Side-chain substitutions in a minibinder against acyl carrier protein

The target was acyl carrier protein from Alphaproteobacteria.

Target sequence: MADTVRDTMTTTPHTKDAIRDELMRIIAREGELEPERLVPDATLDTIGIASHDLVLILMSIEETFDLYVTVDSDFADVETLDQLLNLLTERIREHQAEAAAPATA

Starting binder sequence: SPKYAGLSAEELLAAYFFDGVTQLTALWRALMKAEIAAGRLSEEEARLFLAEMLEVEDAKAEHRANPTEETTRKLEAAKDKLRRRLAQ

Folding the sequences together gives this model.
Amino acid sequence: MADTVRDTMTTTPHTKDAIRDELMRIIAREGELEPERLVPDATLDTIGIASHDLVLILMSIEETFDLYVTVDSDFADVETLDQLLNLLTERIREHQAEAAAPATA
Amino acid sequence: SPKYAGLSAEELLAAYFFDGVTQLTALWRALMKAEIAAGRLSEEEARLFLAEMLEVEDAKAEHRANPTEETTRKLEAAKDKLRRRLAQ
């Protein structure tokens, strides 16, 4: 309603597209990547993400979306940026859905 | 940290995997090994990097188990230390 929401509600995206956009911004920032390299079919080993960049990216995602990111066996088959973004987006949406649910205890 | 002193990069990578704190092994192991093999990351740099990552994971586990002001400060300090290493 009011624009006085202080933009804090809009800085934590909740739609698939908005989450994906924020992930792209984090990856570009932490990975120091030019936007033209962030194409969906880019492979992670050729896009220029170093091992330390991945750590910074994951830490920034955890802080932005207030969750612990666990890279498990589902990530074993991730080869492209698009696959990574889709998997992370689903994890973030699951987390947000759990946080929005009433306490069921 | 003395807990991880004396371990090789390969031993630290195995500890990271077996510790189960994160499941980063599929991607990180491949990236780390390729970087070491290519000479873009020295064995010593890899050791220090992996040790500091494990310190962050230990601090996360402590904070999750006992969320106090002290465990929060330890987690933030471990993260800051790792960020400083990675900024170099």

Every structure and effect described here came from computational prediction, not from measurement.

The first trial changed binder glutamine 23 to tyrosine and lysine 60 to isoleucine. Gln23, in helix 2, had grazed target Val71 and Asp72; Lys60, in helix 3, had formed a salt bridge with target Glu62 and rested against Tyr68. The prediction was for binding to fall sharply relative to the starting design, which served as the reference. The variant could not be placed reliably on the target, leaving the cause unclear.

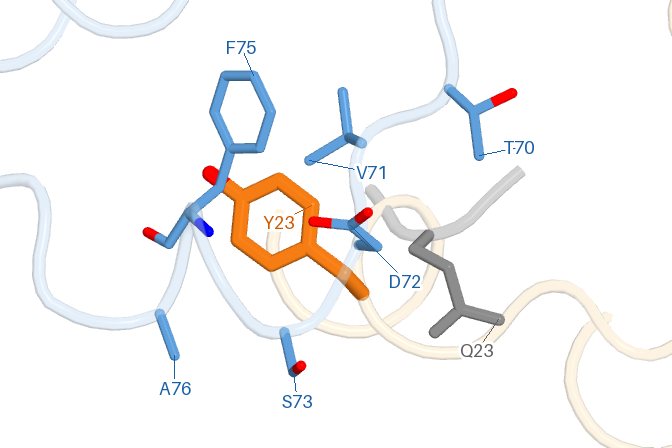
Glutamine 23 to tyrosine, overlaid on the reference pose near target Val71 and Asp72, with the old side chain gray, the new one orange and target residues blue. These views use one predicted model apiece and draw its polar contacts as dashes; the description keeps to bonds found in a majority of the models.

Trial 2 changed glutamate 35 to histidine and lysine 60 to tyrosine. Binder Glu35, in helix 2, had touched target Ala50 and hydrogen-bonded to the backbone and side chain of target Ser51. With this pair, engagement was expected to be severely impaired. No dependable pose emerged; losing polar anchors on two helices was a plausible cause.

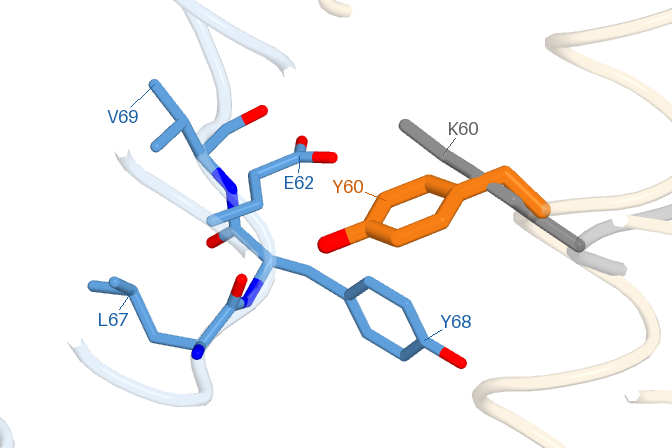
Lysine 60 to tyrosine, overlaid on the reference pose near target Glu62 and Tyr68.

Trial 3 changed tryptophan 28 to glycine in helix 2. The ring had lain against target Ser51, Leu54 and Val55, hydrogen-bonding to the Ser51 backbone. Incorporating glycine was predicted to reduce affinity. The pose was uncertain, but glycine probably cost both buried surface and helix stability.

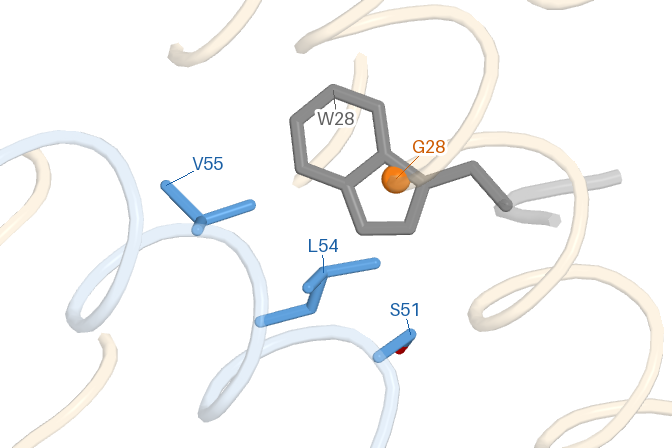
Tryptophan 28 to glycine, overlaid on the reference pose near target Ser51, Leu54 and Val55.

Trial 4 changed threonine 22 to serine and phenylalanine 49 to glutamine. Binder Thr22, in a loop, had brushed target Val71, while Phe49, in helix 3, had covered target Ser51, His52 and Val55. In modelled binding, the variant was greatly improved, and it became the reference. Ser22 met target Phe75, and Gln49 only skimmed Ser51 and His52. Binder Gln23, Leu24 and Leu27 gained contacts with target Glu79, Phe75 and Asp45, respectively, though binder Glu35 left Ala50. Together, the smaller side chains may have let helix 2 settle more closely.

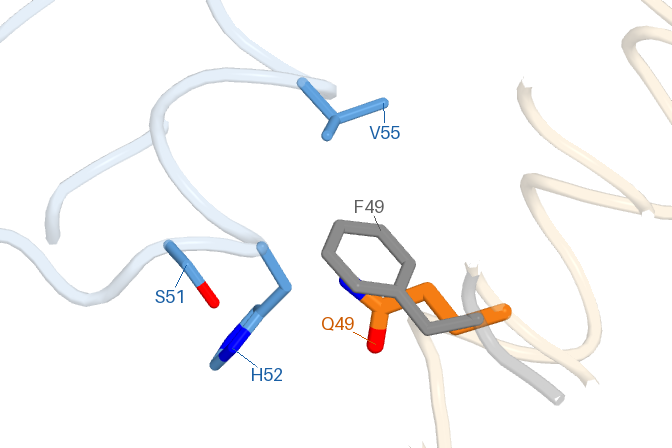
Phenylalanine 49 to glutamine, with target Ser51, His52 and Val55.

Trial 5 changed valine 21 to serine and arginine 29 to leucine. The loop valine had touched target Ser73; the arginine, in helix 2, had no consistent target partner. Predicted binding was essentially flat, so the reference stayed. Ser21 grazed target Ala76 and Leu29 found no partner, suggesting that both positions were peripheral.

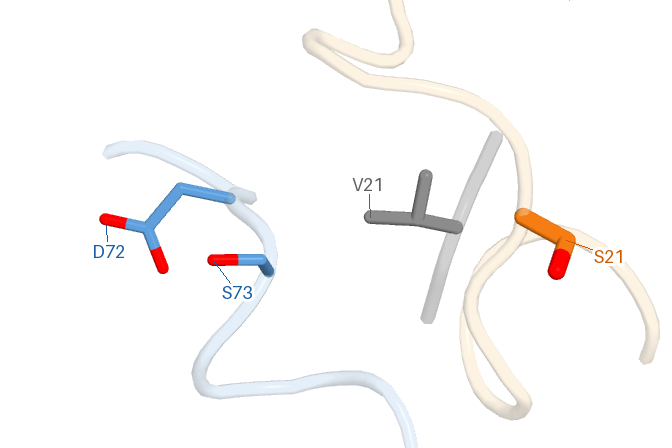
Valine 21 to serine, with target Asp72 and Ser73.

Trial 6 changed methionine 32 to leucine and glutamine 49 to phenylalanine. Binder Met32 had rested on target Ser51, which Gln49 had only skimmed. With these substitutions, engagement was expected to be impaired. Leu32 kept its contact, and Phe49 again covered target Ser51, His52 and Val55. More contact was not necessarily a better fit, although the leucine might have shared responsibility.

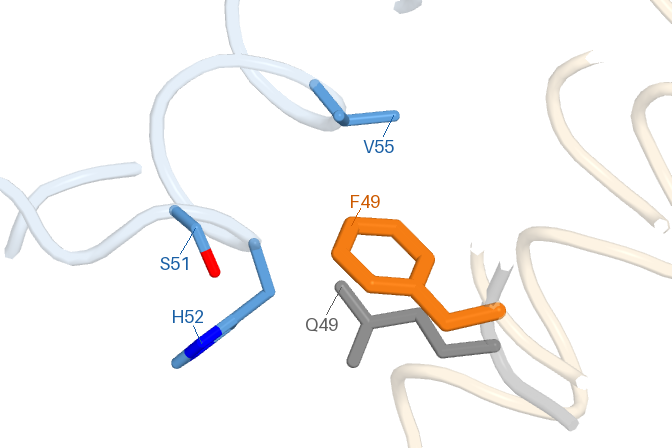
Glutamine 49 to phenylalanine, with target Ser51, His52 and Val55.

Trial 7 changed glutamine 49 to tyrosine and histidine 63 to tyrosine, both in helix 3. Binder His63 had hydrogen-bonded to target Tyr68. Incorporating both was predicted to reduce affinity greatly. Binder Tyr63 replaced that bond with packing, and Tyr49 scarcely reached target His52. The lost bond may have mattered, as may a poor fit for aromatic rings at position 49.

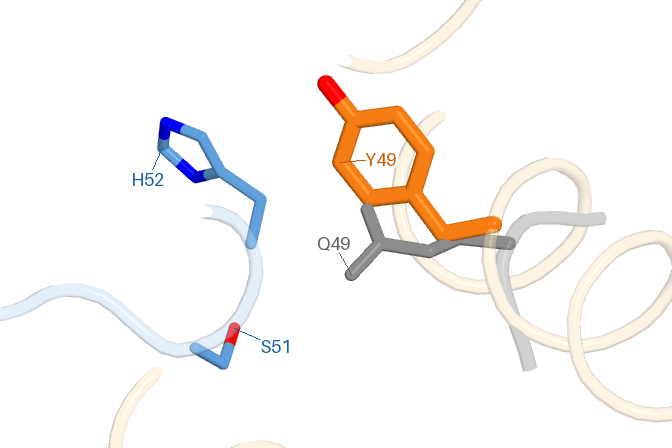
Glutamine 49 to tyrosine, with target Ser51 and His52.

Trial 8 changed valine 21 to serine and glutamine 23 to lysine. The old residues had contacted target Ser73 and Glu79, respectively. In computed binding, the variant was improved, and both substitutions entered the reference. Lys23 formed a salt bridge with target Glu79, and the backbones of binder Lys23 and Leu24 hydrogen-bonded to those of target Ala76 and Val78. Ser21 had no steady partner and had appeared in a neutral pair earlier, so the lysine, complementing an acidic target loop, was the likelier contributor.

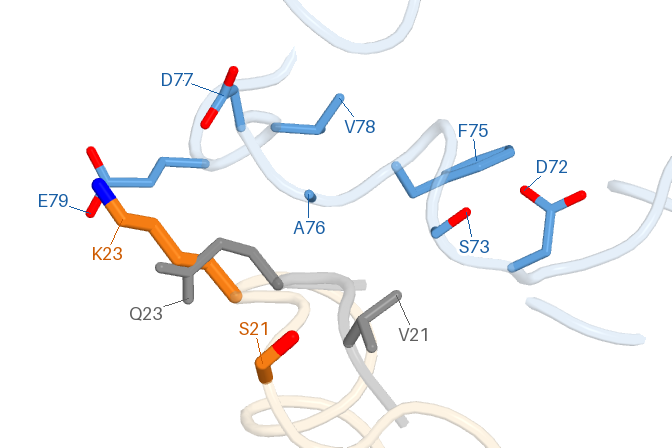
Glutamine 23 to lysine and valine 21 to serine, with target Ser73, Ala76, Val78 and Glu79.

Trial 9 changed leucine 24 to tyrosine and arginine 83 to glutamate. Binder Leu24 had nestled among target Leu44, Leu54 and Phe75; Arg83, in helix 4, had lain on target Met59 and paired with Glu63. The prediction was for binding to drop steeply. Tyr24 kept hydrophobic neighbors but lost the backbone bond to target Val78, while Glu83 retained only Met59. Crowding by the ring and repulsion between glutamates were both plausible.

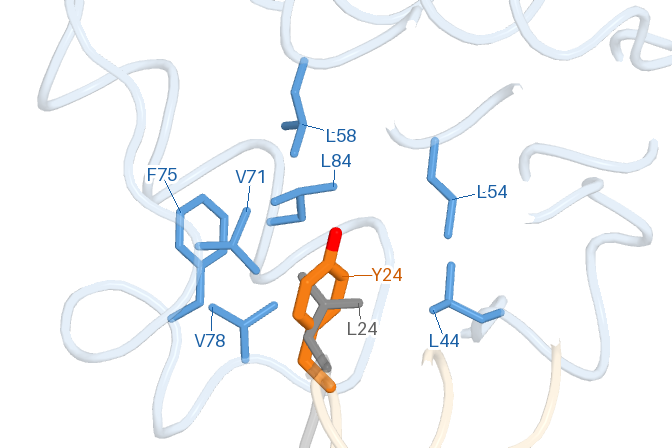
Leucine 24 to tyrosine, with target Leu44, Val71, Phe75 and Val78.

Trial 10 changed lysine 23 to glutamine and arginine 83 to leucine, replacing the partners of target Glu79 and Glu63. With this pair, engagement was expected to be strongly impaired. Gln23 hydrogen-bonded to target Glu79 and Leu83 touched target Met59, but both salt bridges and the backbone bonds to the target loop disappeared. Neutral contacts apparently could not compensate.

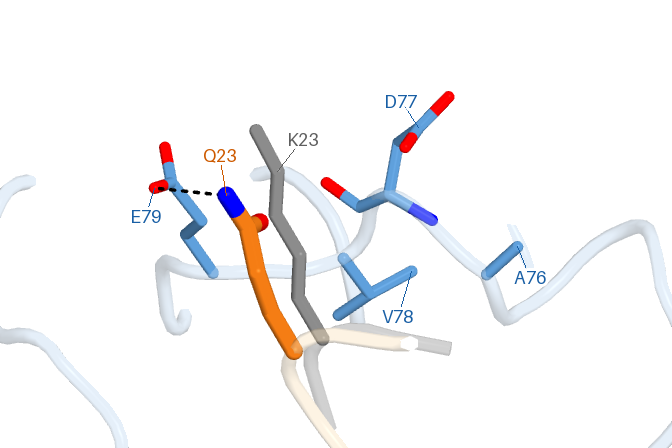
Lysine 23 to glutamine, with target Ala76, Val78 and Glu79.

Trial 11 changed lysine 79 to arginine in helix 4. The lysine had contacted target Met59 and formed a salt bridge with Glu62. Incorporating arginine was predicted to boost affinity, and this variant became the reference. Arg79 kept both interactions and also lay against target Glu63. Its longer reach and broad guanidinium group probably suited the adjacent glutamates.

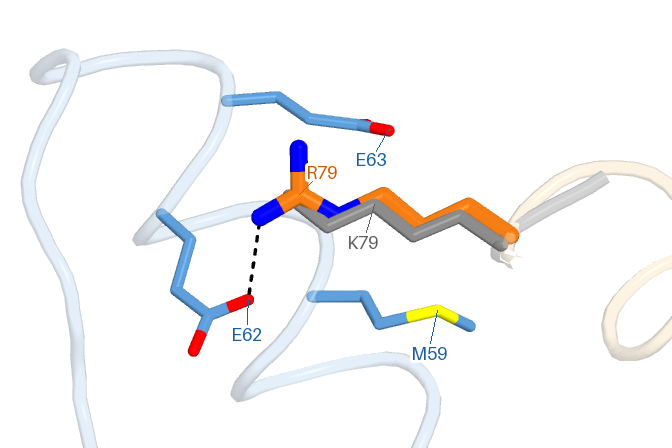
Lysine 79 to arginine, with target Met59, Glu62 and Glu63.

Trial 12 changed aspartate 19 to asparagine and glutamate 35 to threonine. The loop aspartate had brushed target Asp72 and Ser73, and the glutamate had hydrogen-bonded to target Ser51. In modelled binding, the variant was impaired. Asn19 settled against target Asp72, but Thr35 lost the hydrogen bonds, and several helix 2 residues left target Leu44. Threonine was probably too short to secure this end of the helix.

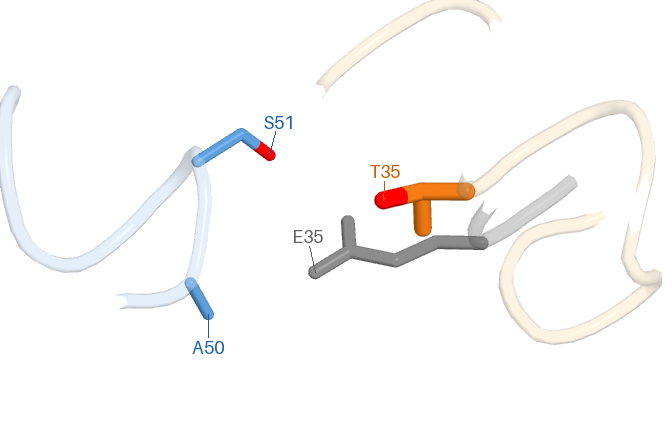
Glutamate 35 to threonine, with target Ala50 and Ser51.

Trial 13 changed arginine 79 to tyrosine, where the binder had engaged target Met59, Glu62 and Glu63. Predicted binding went down sharply. Tyr79 kept the Met59 contact but offered Glu62 only a hydrogen bond, and binder Trp28 lost its contact with target Leu44 and its bond to Ser51. This acidic patch seemed to favor a positive charge.

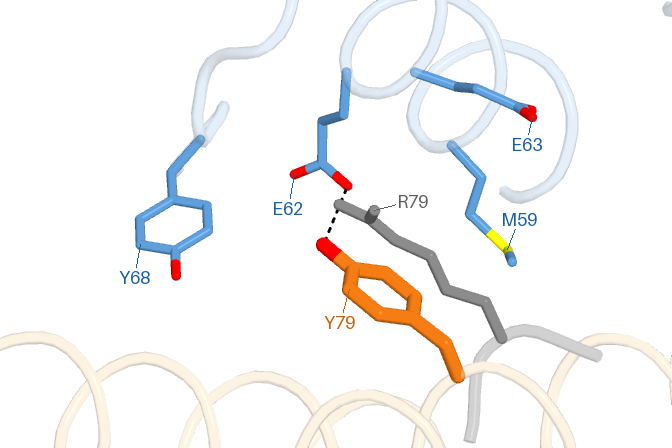
Arginine 79 to tyrosine, with target Met59, Glu62 and Glu63.

Trial 14 changed threonine 25 to leucine and tryptophan 28 to glycine. Binder Thr25 had grazed target Val71, while Trp28 by now spanned target Leu44, Ser51, Leu54, Val55, Leu58 and Val71. With both substitutions, engagement was expected to be impaired. Leu25 pressed against Val71, but Gly28 hardly reached the target. The neighboring leucine apparently could not replace so broad a ring.

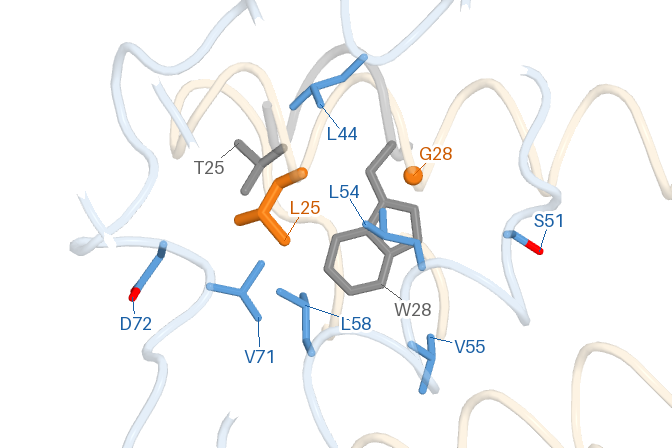
Tryptophan 28 to glycine and threonine 25 to leucine, with target Leu44, Leu54, Val55 and Val71.

Trial 15 changed lysine 60 to tyrosine and leucine 86 to glutamine. Binder Lys60 had engaged target Glu62, Tyr68 and the Val69 backbone; Leu86, in helix 4, had covered target His52, Val55 and Leu56. Incorporating the pair was predicted to reduce affinity greatly. No reliable placement was obtained, as with every replacement of Lys60. That hinted at a need for the lysine, though it was never changed alone.

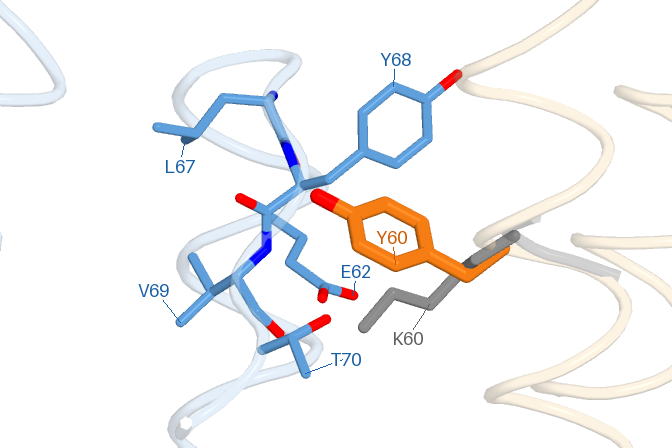
Lysine 60 to tyrosine, overlaid on the reference pose near target Glu62, Tyr68 and Val69.

Trial 16 changed leucine 31 to aspartate in helix 2. The leucine had rested on target Leu44 and Ser51. In computed binding, the variant was impaired. Asp31 touched target Ala50 and hydrogen-bonded to Ser51 but gave up Leu44, while binder Leu24 and Trp28 lost their bonds to the target backbone. The new polar contacts probably did not repay these losses.

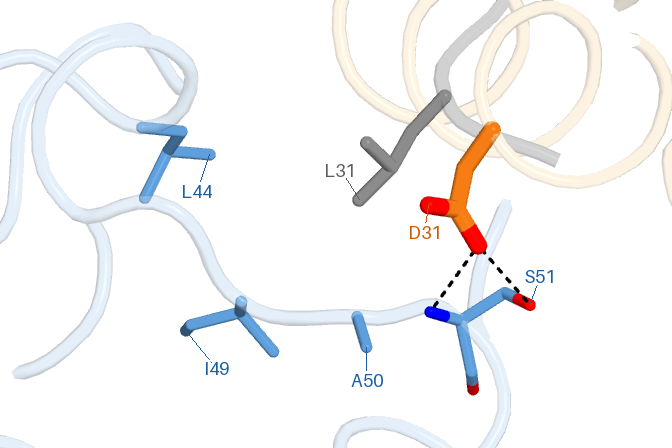
Leucine 31 to aspartate, with target Leu44, Ala50 and Ser51.

Trial 17 changed leucine 31 to serine, again replacing a partner of target Leu44. The prediction was for binding to fall far below the reference. Ser31 bonded to the target Ser51 backbone, with the same losses as aspartate. Both results suggested a need for hydrophobic bulk, but the contacts did not clearly explain why serine fared worse.

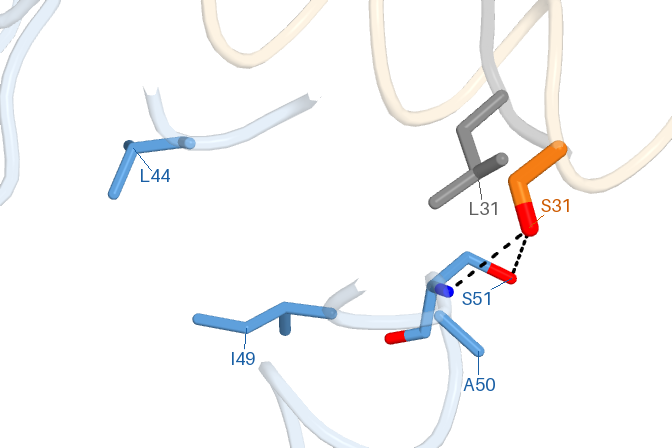
Leucine 31 to serine, with target Leu44, Ala50 and Ser51.

Trial 18 changed glutamate 35 to tyrosine and arginine 79 to lysine. The old residues had bonded to target Ser51 and Glu62, respectively. With this pair, engagement was expected to be severely impaired. Tyr35 merely brushed target His52, Lys79 paired with target Glu63 instead, and binder Trp28 and Leu31 left target Leu44. Losing the Ser51 bonds probably compounded the return to the less favored lysine.

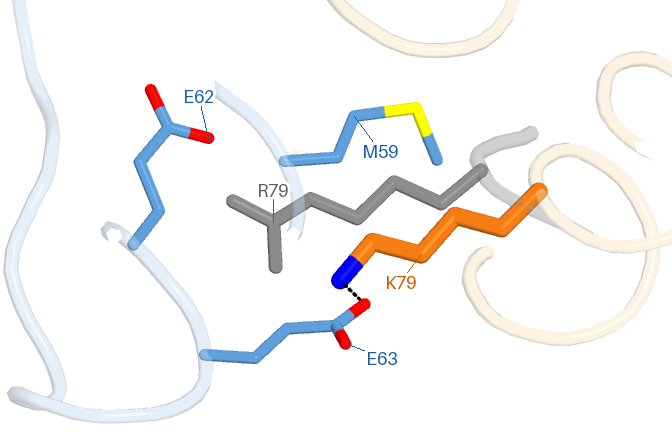
Arginine 79 to lysine, with target Met59, Glu62 and Glu63.

Trial 19 changed tryptophan 28 to glycine and leucine 31 to alanine. Both old side chains had covered target Leu44 and Ser51. Incorporating the pair was predicted to reduce affinity drastically. Each replacement only grazed Ser51, and binder Leu24 lost its backbone bond to target Val78. Too little bulk seemed to remain to cover the hydrophobic surface.

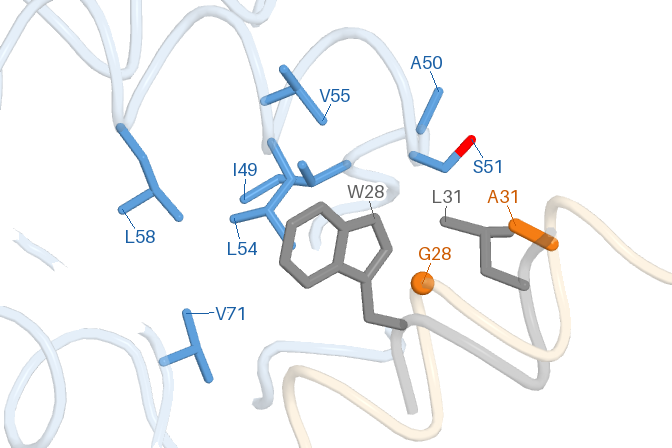
Tryptophan 28 to glycine and leucine 31 to alanine, with target Ser51, Leu54, Val55 and Leu58.

The best design overall came from trial 11 and was predicted to bind far better than the start, with a confidently modelled interface. It carried valine 21 to serine, threonine 22 to serine, glutamine 23 to lysine, phenylalanine 49 to glutamine and lysine 79 to arginine.

Final binder sequence: SPKYAGLSAEELLAAYFFDGSSKLTALWRALMKAEIAAGRLSEEEARLQLAEMLEVEDAKAEHRANPTEETTRKLEAARDKLRRRLAQ

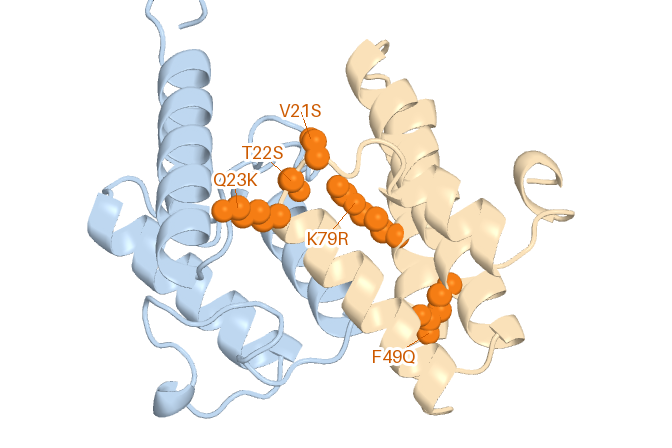
The whole final complex, with the target pale blue, the binder pale orange and side chains that differ from the start as orange spheres.

The predictions favored a hydrophobic center, with binder Leu24, Leu27, Trp28 and Leu31 gathered around target Leu44 and the tryptophan extending to Leu54, Val55, Leu58 and Val71. Binder Met53, Leu82 and Leu86 added nonpolar cover around target Val55. Polar anchors held both ends of helix 2: Glu35 hydrogen-bonded to target Ser51, while a small Ser22 and a basic Lys23 lay along the target loop from Phe75 to Glu79.

Opposite target Glu62 and Glu63, the predictions favored positive side chains at binder positions 60, 79 and 83, with arginine preferred at 79. Single substitutions argued against glycine at 28, small polar residues at 31 and tyrosine at 79. Paired substitutions argued, less directly, against aromatic rings at 49, tyrosine at 24, glutamine at 86, and giving up Glu35 or the basic residues at 23, 60 and 83.